# Fitting a helical minibinder to a DUF2634 domain

How does a small helical protein grip a surface that is part oily and part charged? The site on this DUF2634 domain-containing protein, from the Terrabacteria group, poses that problem. Its loops offer hydrophobic side chains and exposed backbone, while its helices mix acids, bases and aromatic rings. Whatever covers a polar group must make up for the water it displaces.

The structures and binding effects described here are all computed, and none is measured.

Target sequence: MSFSIAIENGDIAIQGDHFKLVDGTEKLTQDLTVWLKERFQSDRFHPQYGSTLDNYIGGVISSVTVYEIESEVNRVLRNYQSIQVKKFREDPSKFSPAEILAEITNISSNVYYDYLEVYIYFKTYQGTNGKIKLDVSVG

Starting binder, 67 residues: SDEYLKKLALKIARILYKERRFILRLIDKYGPKFFSKEEVEYIKKKVRFFYIVLIRKVLMFLQYGPP

This is the structural model for those sequences.
Amino acid sequence: MSFSIAIENGDIAIQGDHFKLVDGTEKLTQDLTVWLKERFQSDRFHPQYGSTLDNYIGGVISSVTVYEIESEVNRVLRNYQSIQVKKFREDPSKFSPAEILAEITNISSNVYYDYLEVYIYFKTYQGTNGKIKLDVSVG
Amino acid sequence: SDEYLKKLALKIARILYKERRFILRLIDKYGPKFFSKEEVEYIKKKVRFFYIVLIRKVLMFLQYGPP
């Protein structure tokens, strides 16, 4: 079984003297969110991690940029899934079906004057549903 | 063993978390001398996210091995 440390309000969560831990679908949701926020190729030892979504900060929102952002979200999730399947094959005992990305069910966006809200819906191998809300700030 | 590696990962995470707290306190103490309040908060946000990513990579490495 694998775990991570919970992130709350943009920071590491502490419960008393201990880290608050997450596993299963909560871990997956959090992992995908962090990968979407980490800059692609910023870590030479993990060149496949992260996204290019930072490239849109300060830019103009158009139908083209919305398409590009949604395509990048899809790429990041597919890349995470690919790495996850590789690690699963190496040691299946490290995983539960609730933490494995099975399907991206929908990616949709709401456009505002100074930012884009991206909603990402997904399903795990356990059939549980997950949701990510991602804000992409412009200007 | 797996249990040993999980305990080691959490020990390393605690050390990194304490380092992060120290750095954030220094930024609060000295940052306003050089930067606006908005810039200080931006730098702190970047420091927090840097440590989130670093701690998570330590956890992934010790639980799953290298990528």

Each variant is built on the best design so far, called the reference, and replaces it only if predicted to be better. All edits are in the binder.

## Hydrophobic and polar contacts along the helices

Does p.Tyr17Phe/p.Arg48Lys/p.Leu59Tyr/p.Pro67Arg help or hurt?

Prediction: it hurts. In helix 1, Phe17 keeps the tyrosine's contacts with target Ile12, Ile14 and Phe19. In helix 2, Lys48 still touches target Asp11 but loses the salt bridge, and Tyr59 trades target Ser4 for Leu21. At the tail, Arg67 lets go of target His46. No single edit can be blamed, and the starting design remains the reference.

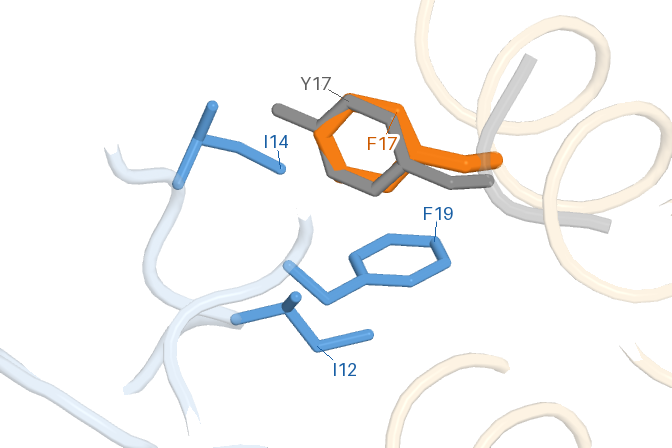
The p.Tyr17Phe edit beside target Ile12, Ile14 and Phe19, with the old side chain gray, the new one orange and target residues blue. Dashes in these pictures mark polar contacts in a single prediction; the text follows the consensus of the predictions, so the two can differ.

What does p.Lys57Tyr do to affinity for the target?

Prediction: it lowers it. Lys57, in helix 2, forms salt bridges with target Glu38 and Asp43 and rests against Tyr49. The tyrosine touches only target His46. A neutral ring probably cannot replace a positive charge between acids.

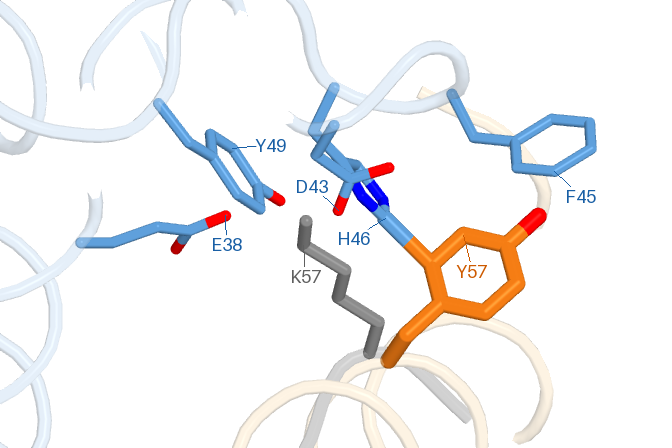
The p.Lys57Tyr edit with target Glu38, Asp43, His46 and Tyr49.

Say we engineer p.Gln63Glu into the binder. Gain, loss, or no real change in binding?

Prediction: a loss. Near the end of helix 2, Gln63 lies against target Ser2 and Phe3 and hydrogen-bonds to the Phe3 backbone. Glu63 bonds to Ser2 but leaves Phe3, and binder Tyr64 loses its packing against target Ser2 and Lys94. An amide can donate a hydrogen bond and a carboxylate cannot, which may explain the lost backbone link.

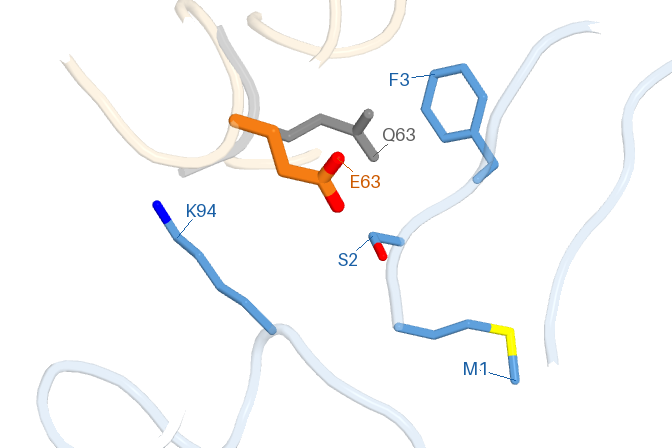
The p.Gln63Glu edit with target Met1, Ser2, Phe3 and Lys94.

## The target's N-terminal loops

Does the p.Leu10His variant gain or lose affinity compared with the reference?

Prediction: it loses affinity. Leu10, in helix 1, packs against target Phe3 and Ile5. Histidine turns instead to target His18, Phe19 and Leu21 and bonds to the Phe19 backbone, while binder Tyr17 loses target Ile12. The new contacts apparently do not repay placing a polar ring in an oily patch.

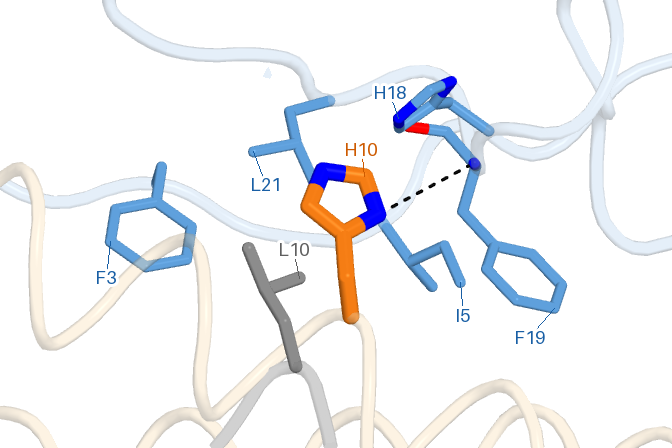
The p.Leu10His edit among target Phe3, Ile5, His18, Phe19 and Leu21.

Would p.Arg48Ala/p.Ile52Leu be a gain or a loss for binding?

Prediction: a loss. Alanine gives up both the packing and the salt bridge of Arg48 with target Asp11. One helical turn away, Leu52 keeps the contacts with target Ile7, Asp11 and Ile12 and adds Val34. The missing arginine is the likelier cause, though neither edit is tested alone.

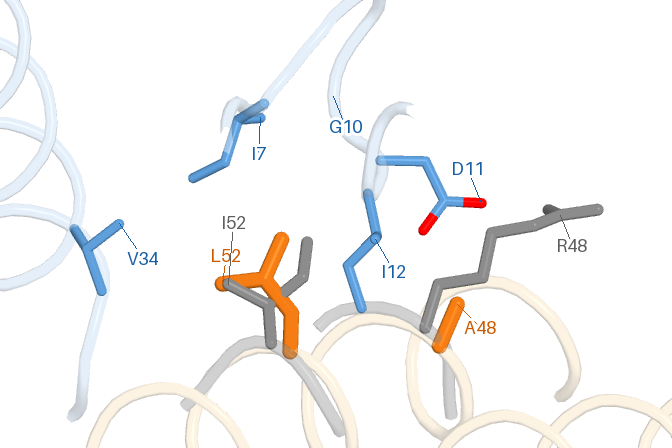
The p.Arg48Ala/p.Ile52Leu edits with target Ile7, Asp11, Ile12 and Val34.

A quick check on p.Ala13Asp/p.Pro67Tyr: gain, loss, or wash?

Prediction: a large loss. In the reference, Ala13 of helix 1 sits against target Phe19, and Pro67 against target His46. The variant cannot be placed on the target with confidence, so its contacts offer no explanation. Pressing a charge against Phe19 could be costly, but the tail edit may also contribute.

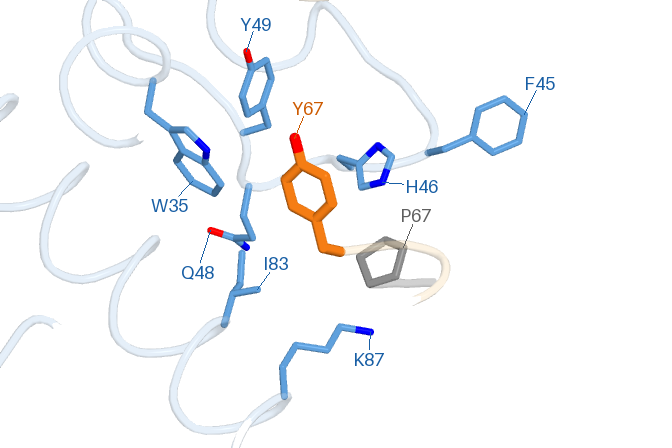
The p.Pro67Tyr edit with target Trp35, Phe45, His46 and Tyr49.

Does p.Leu59Gln help or hurt?

Prediction: neither. Leu59 packs against target Ser4 and Ile5. Gln59 instead touches target Phe3 and hydrogen-bonds to its backbone, while binder Gln63 loses its own bond there. The link seems simply to change hands, and the edit is not kept at this point.

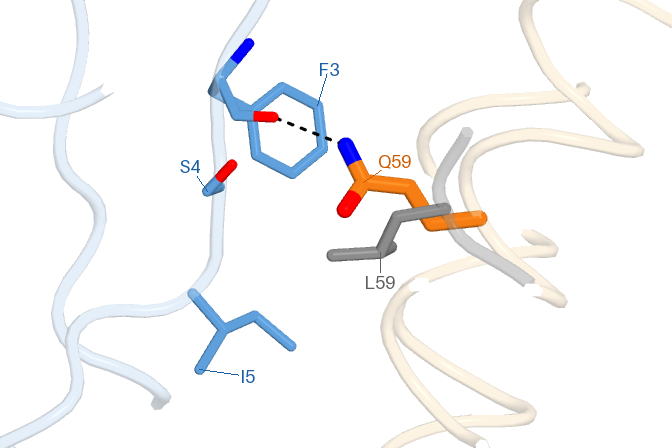
The p.Leu59Gln edit with target Phe3, Ser4 and Ile5.

## The middle of the interface and its helix 1 flank

What does p.Arg56His do to affinity?

Prediction: it leaves it about unchanged. Arg56, midway along helix 2, packs against target Asp31 and Val34 and forms a salt bridge with Asp31. Histidine loses the bridge but keeps the packing, reaches target Tyr49 and hydrogen-bonds to Trp35. These exchanges appear to balance, and arginine stays.

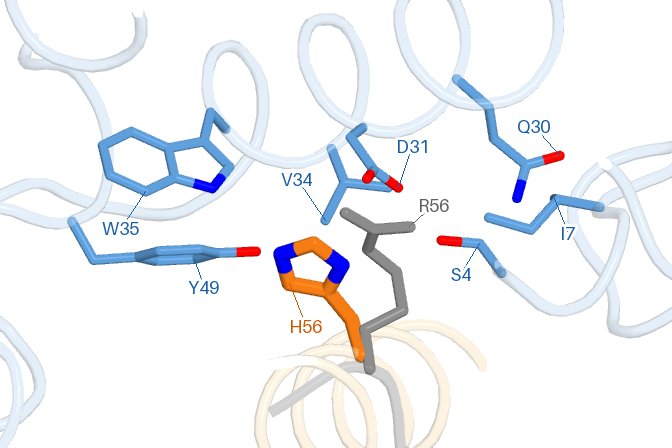
The p.Arg56His edit with target Asp31, Val34, Trp35 and Tyr49.

Say we introduce p.Leu10Val/p.Arg48Thr. Gain, loss, or no real change?

Prediction: a loss. The shorter Val10 leaves target Phe3 and Ile5 and only grazes Phe19. Thr48 touches target Asp11 but has no charge to pair with it. Either shortfall could account for the result.

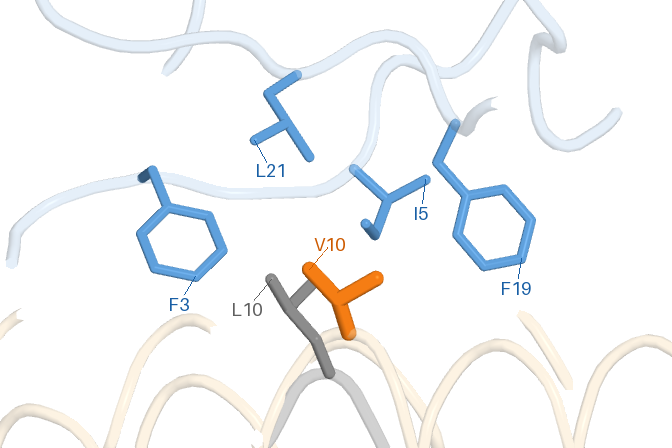
The p.Leu10Val edit with target Phe3, Ile5, Phe19 and Leu21.

Does the p.Lys6Arg variant gain or lose affinity?

Prediction: neither; affinity is roughly conserved. Lys6, early in helix 1, lies against target Phe3 and bonds to the backbone of Met1. Arginine keeps the packing without the bond, which suggests that this bond contributes little. Lysine stays.

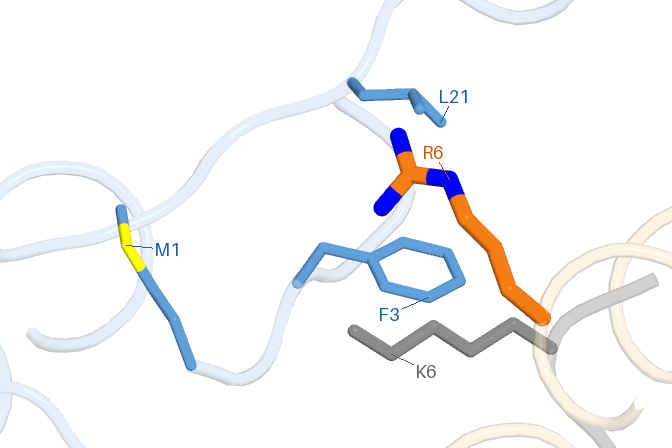
The p.Lys6Arg edit with target Met1, Phe3 and Leu21.

## The end of helix 2

Would p.Met60Phe be a gain or a loss?

Prediction: a gain. Met60 only brushes target Tyr49, whereas Phe60 packs against Ile83 and Lys87 on a target helix. A broad, rigid ring plausibly suits the isoleucine and the hydrocarbon stem of the lysine. This variant becomes the reference.

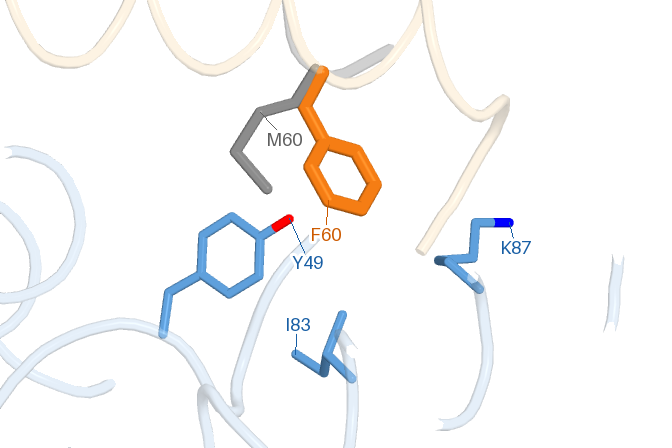
The p.Met60Phe edit with target Tyr49, Ile83 and Lys87.

With Phe60 in place, is p.Gln63Glu a gain, a loss, or a wash?

Prediction: a large loss. Glu63 still touches target Ser2, but the packing on Phe3 and the backbone hydrogen bonds with Phe3 and Lys94 disappear. Nearby, binder Tyr64 loses target Ser2, and binder Phe60 loses target Lys87. The edit seems to loosen this whole end of the helix, and Gln63 stays for now.

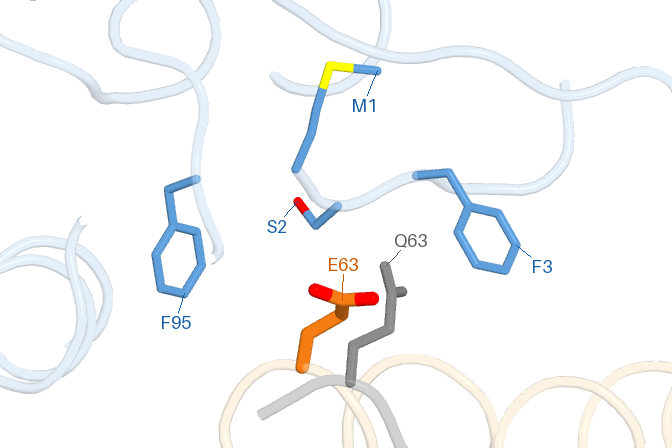
The p.Gln63Glu edit with target Met1, Ser2, Phe3 and Phe95.

Does p.Ala9Phe/p.Glu38Lys/p.Leu59Gln/p.Gln63Glu help or hurt?

Prediction: it helps. In helix 1, Ala9 has no lasting target contact, but Phe9 packs against target Met1, Phe3 and Ile5. Binder position 38 makes no steady contact as either residue. Gln59 gives up leucine's packing on target Phe3, Ser4 and Ile5, touches Met1 and bonds to the Phe3 backbone. Glu63 moves to target Met1 and bonds to its backbone. Elsewhere, binder Phe60 trades target Lys87 for Trp35, and binder Arg56 gains a hydrogen bond to target Tyr80 while nearing the like charge of Lys27.

Why might Glu63 be tolerated here? Perhaps Gln59 supplies the Phe3 backbone bond that glutamate gives up, while Phe9 adds hydrophobic contact. No edit is isolated in this setting, and all four enter the new reference.

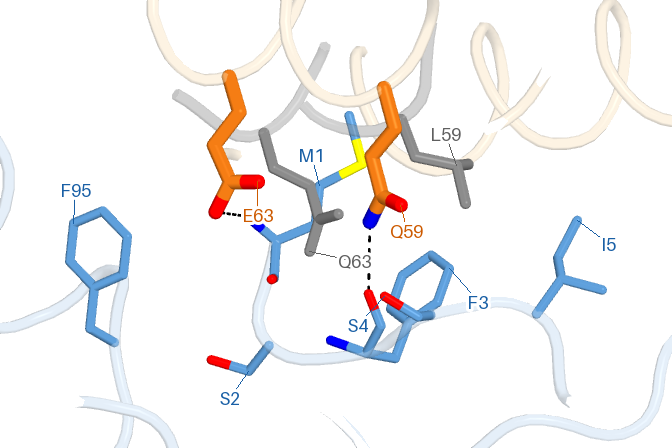
The p.Leu59Gln/p.Gln63Glu edits with target Met1, Ser2, Phe3, Ser4 and Ile5.

What does p.Ala13Met/p.Arg56Phe/p.Glu63Asp/p.Tyr64Ile do to affinity?

Prediction: it lowers it sharply. Met13 adds target Ile5 to its Phe19 contact. Phe56 gains target Trp35 and Tyr49 but cannot keep the bonds to Asp31 and Tyr80. Asp63 leaves target Met1 for a salt bridge with Lys94. Ile64 loses the tyrosine's hold on target Ile83, Lys87 and Phe95. That loss is a natural suspect, but the whole binder shifts, so the cause remains uncertain.

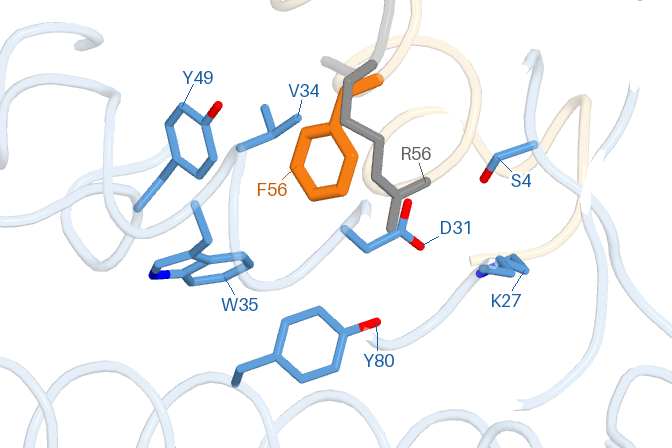
The p.Arg56Phe edit with target Asp31, Val34, Trp35, Tyr49 and Tyr80.

## Around target Phe19, Asp11 and Val34

Say we engineer in p.Leu10Phe/p.Arg20Gln. Gain, loss, or no real change?

Prediction: a gain. In this reference Leu10 packs only against target Phe3, while Phe10 spans Phe3, Phe19 and Leu21. Further along helix 1, Gln20 replaces a salt bridge to target Asp11 with a hydrogen bond, and binder Arg21 takes up the bridge. A large nonpolar ring may fill the patch better than leucine, histidine or valine, though the two edits share the credit. Both enter the reference.

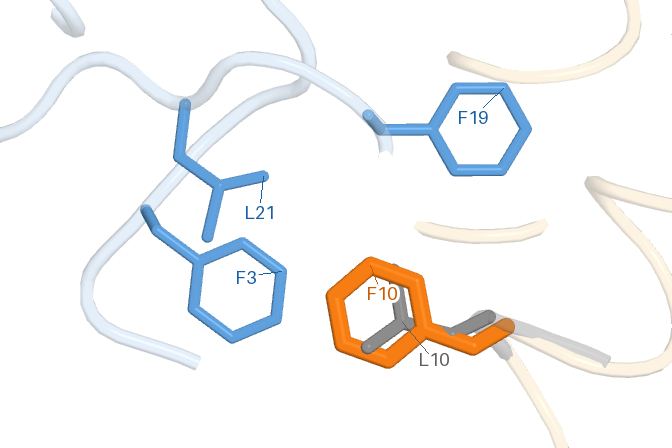
The p.Leu10Phe edit with target Phe3, Phe19 and Leu21.

Does the p.Phe10Val/p.Ile52Ser variant gain or lose affinity?

Prediction: it loses a great deal. Val10 leaves target Leu21 and scarcely reaches Phe3 and Phe19. Ser52 keeps target Ile7 but loses Asp11, Ile12 and Val34. Shrinking both side chains probably leaves hydrophobic surface poorly covered beneath both helices.

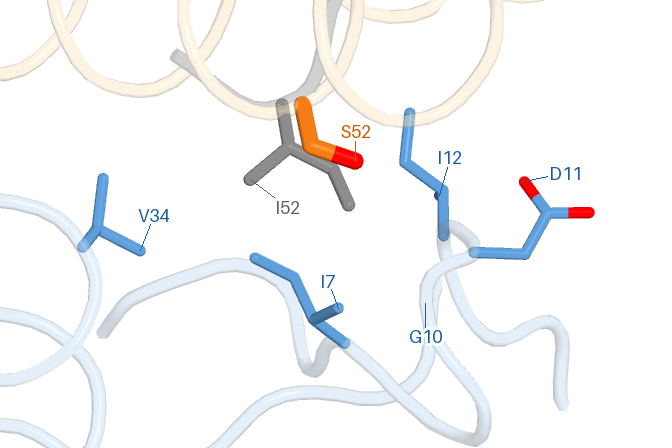
The p.Ile52Ser edit with target Ile7, Asp11, Ile12 and Val34.

Would p.Arg56His be a gain or a loss on this reference?

Prediction: neither one. Histidine gives up the salt bridge to target Asp31 and the hydrogen bond to Tyr80, but avoids the like charge of Lys27. It keeps packing on target Asp31 and Val34 and bonds to Tyr49. Again the trade appears even, and Arg56 stays.

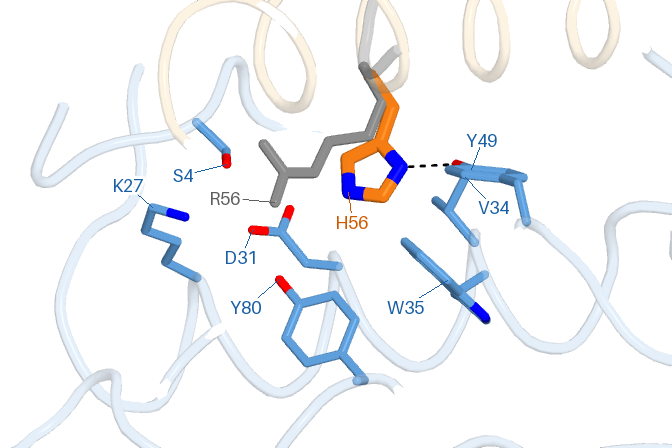
The p.Arg56His edit with target Lys27, Asp31, Val34, Tyr49 and Tyr80.

## What this target wants from a binder

The best design carries p.Ala9Phe/p.Leu10Phe/p.Arg20Gln/p.Glu38Lys/p.Leu59Gln/p.Met60Phe/p.Gln63Glu. It is predicted to bind far better than the start, with a confidently modelled interface.

Final binder: SDEYLKKLFFKIARILYKEQRFILRLIDKYGPKFFSKKEVEYIKKKVRFFYIVLIRKVQFFLEYGPP

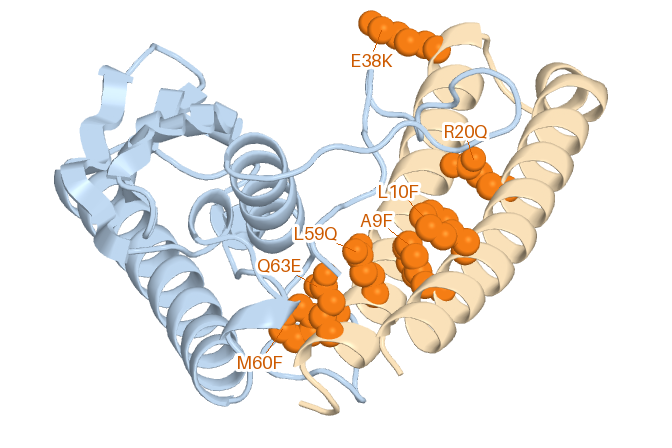
The whole final complex, with the target pale blue, the binder pale orange and side chains that differ from the start as orange spheres.

The predictions favor large nonpolar side chains over the target's N-terminal loops. Binder Phe9 and Phe10 cover target Met1, Phe3, Ile5, Phe19 and Leu21, with binder Ala13 and Tyr17 continuing the surface and Ile52 reaching target Ile7, Ile12 and Val34. At the end of helix 2 they favor aromatic rings, with binder Phe60 and Tyr64 against target Trp35, Ile83, Lys87 and Phe95. Of these, only Phe60 shows its predicted benefit as a lone edit.

They also favor partners for the target's polar groups: binder Lys57 for target Glu38 and Asp43, binder Gln20, Arg21 and Arg48 around target Asp11, and a binder glutamine at 59 or 63 for the target Phe3 backbone. Binder position 56 accepts arginine or histidine, and position 6 lysine or arginine.

The predictions argue against histidine at binder position 10, tyrosine at 57, and glutamate at 63 on its own. With less certainty, because the edits come in groups, they also disfavor small side chains at 10 and 52, aspartate at 13, and removing Arg48 or the ring of Tyr64.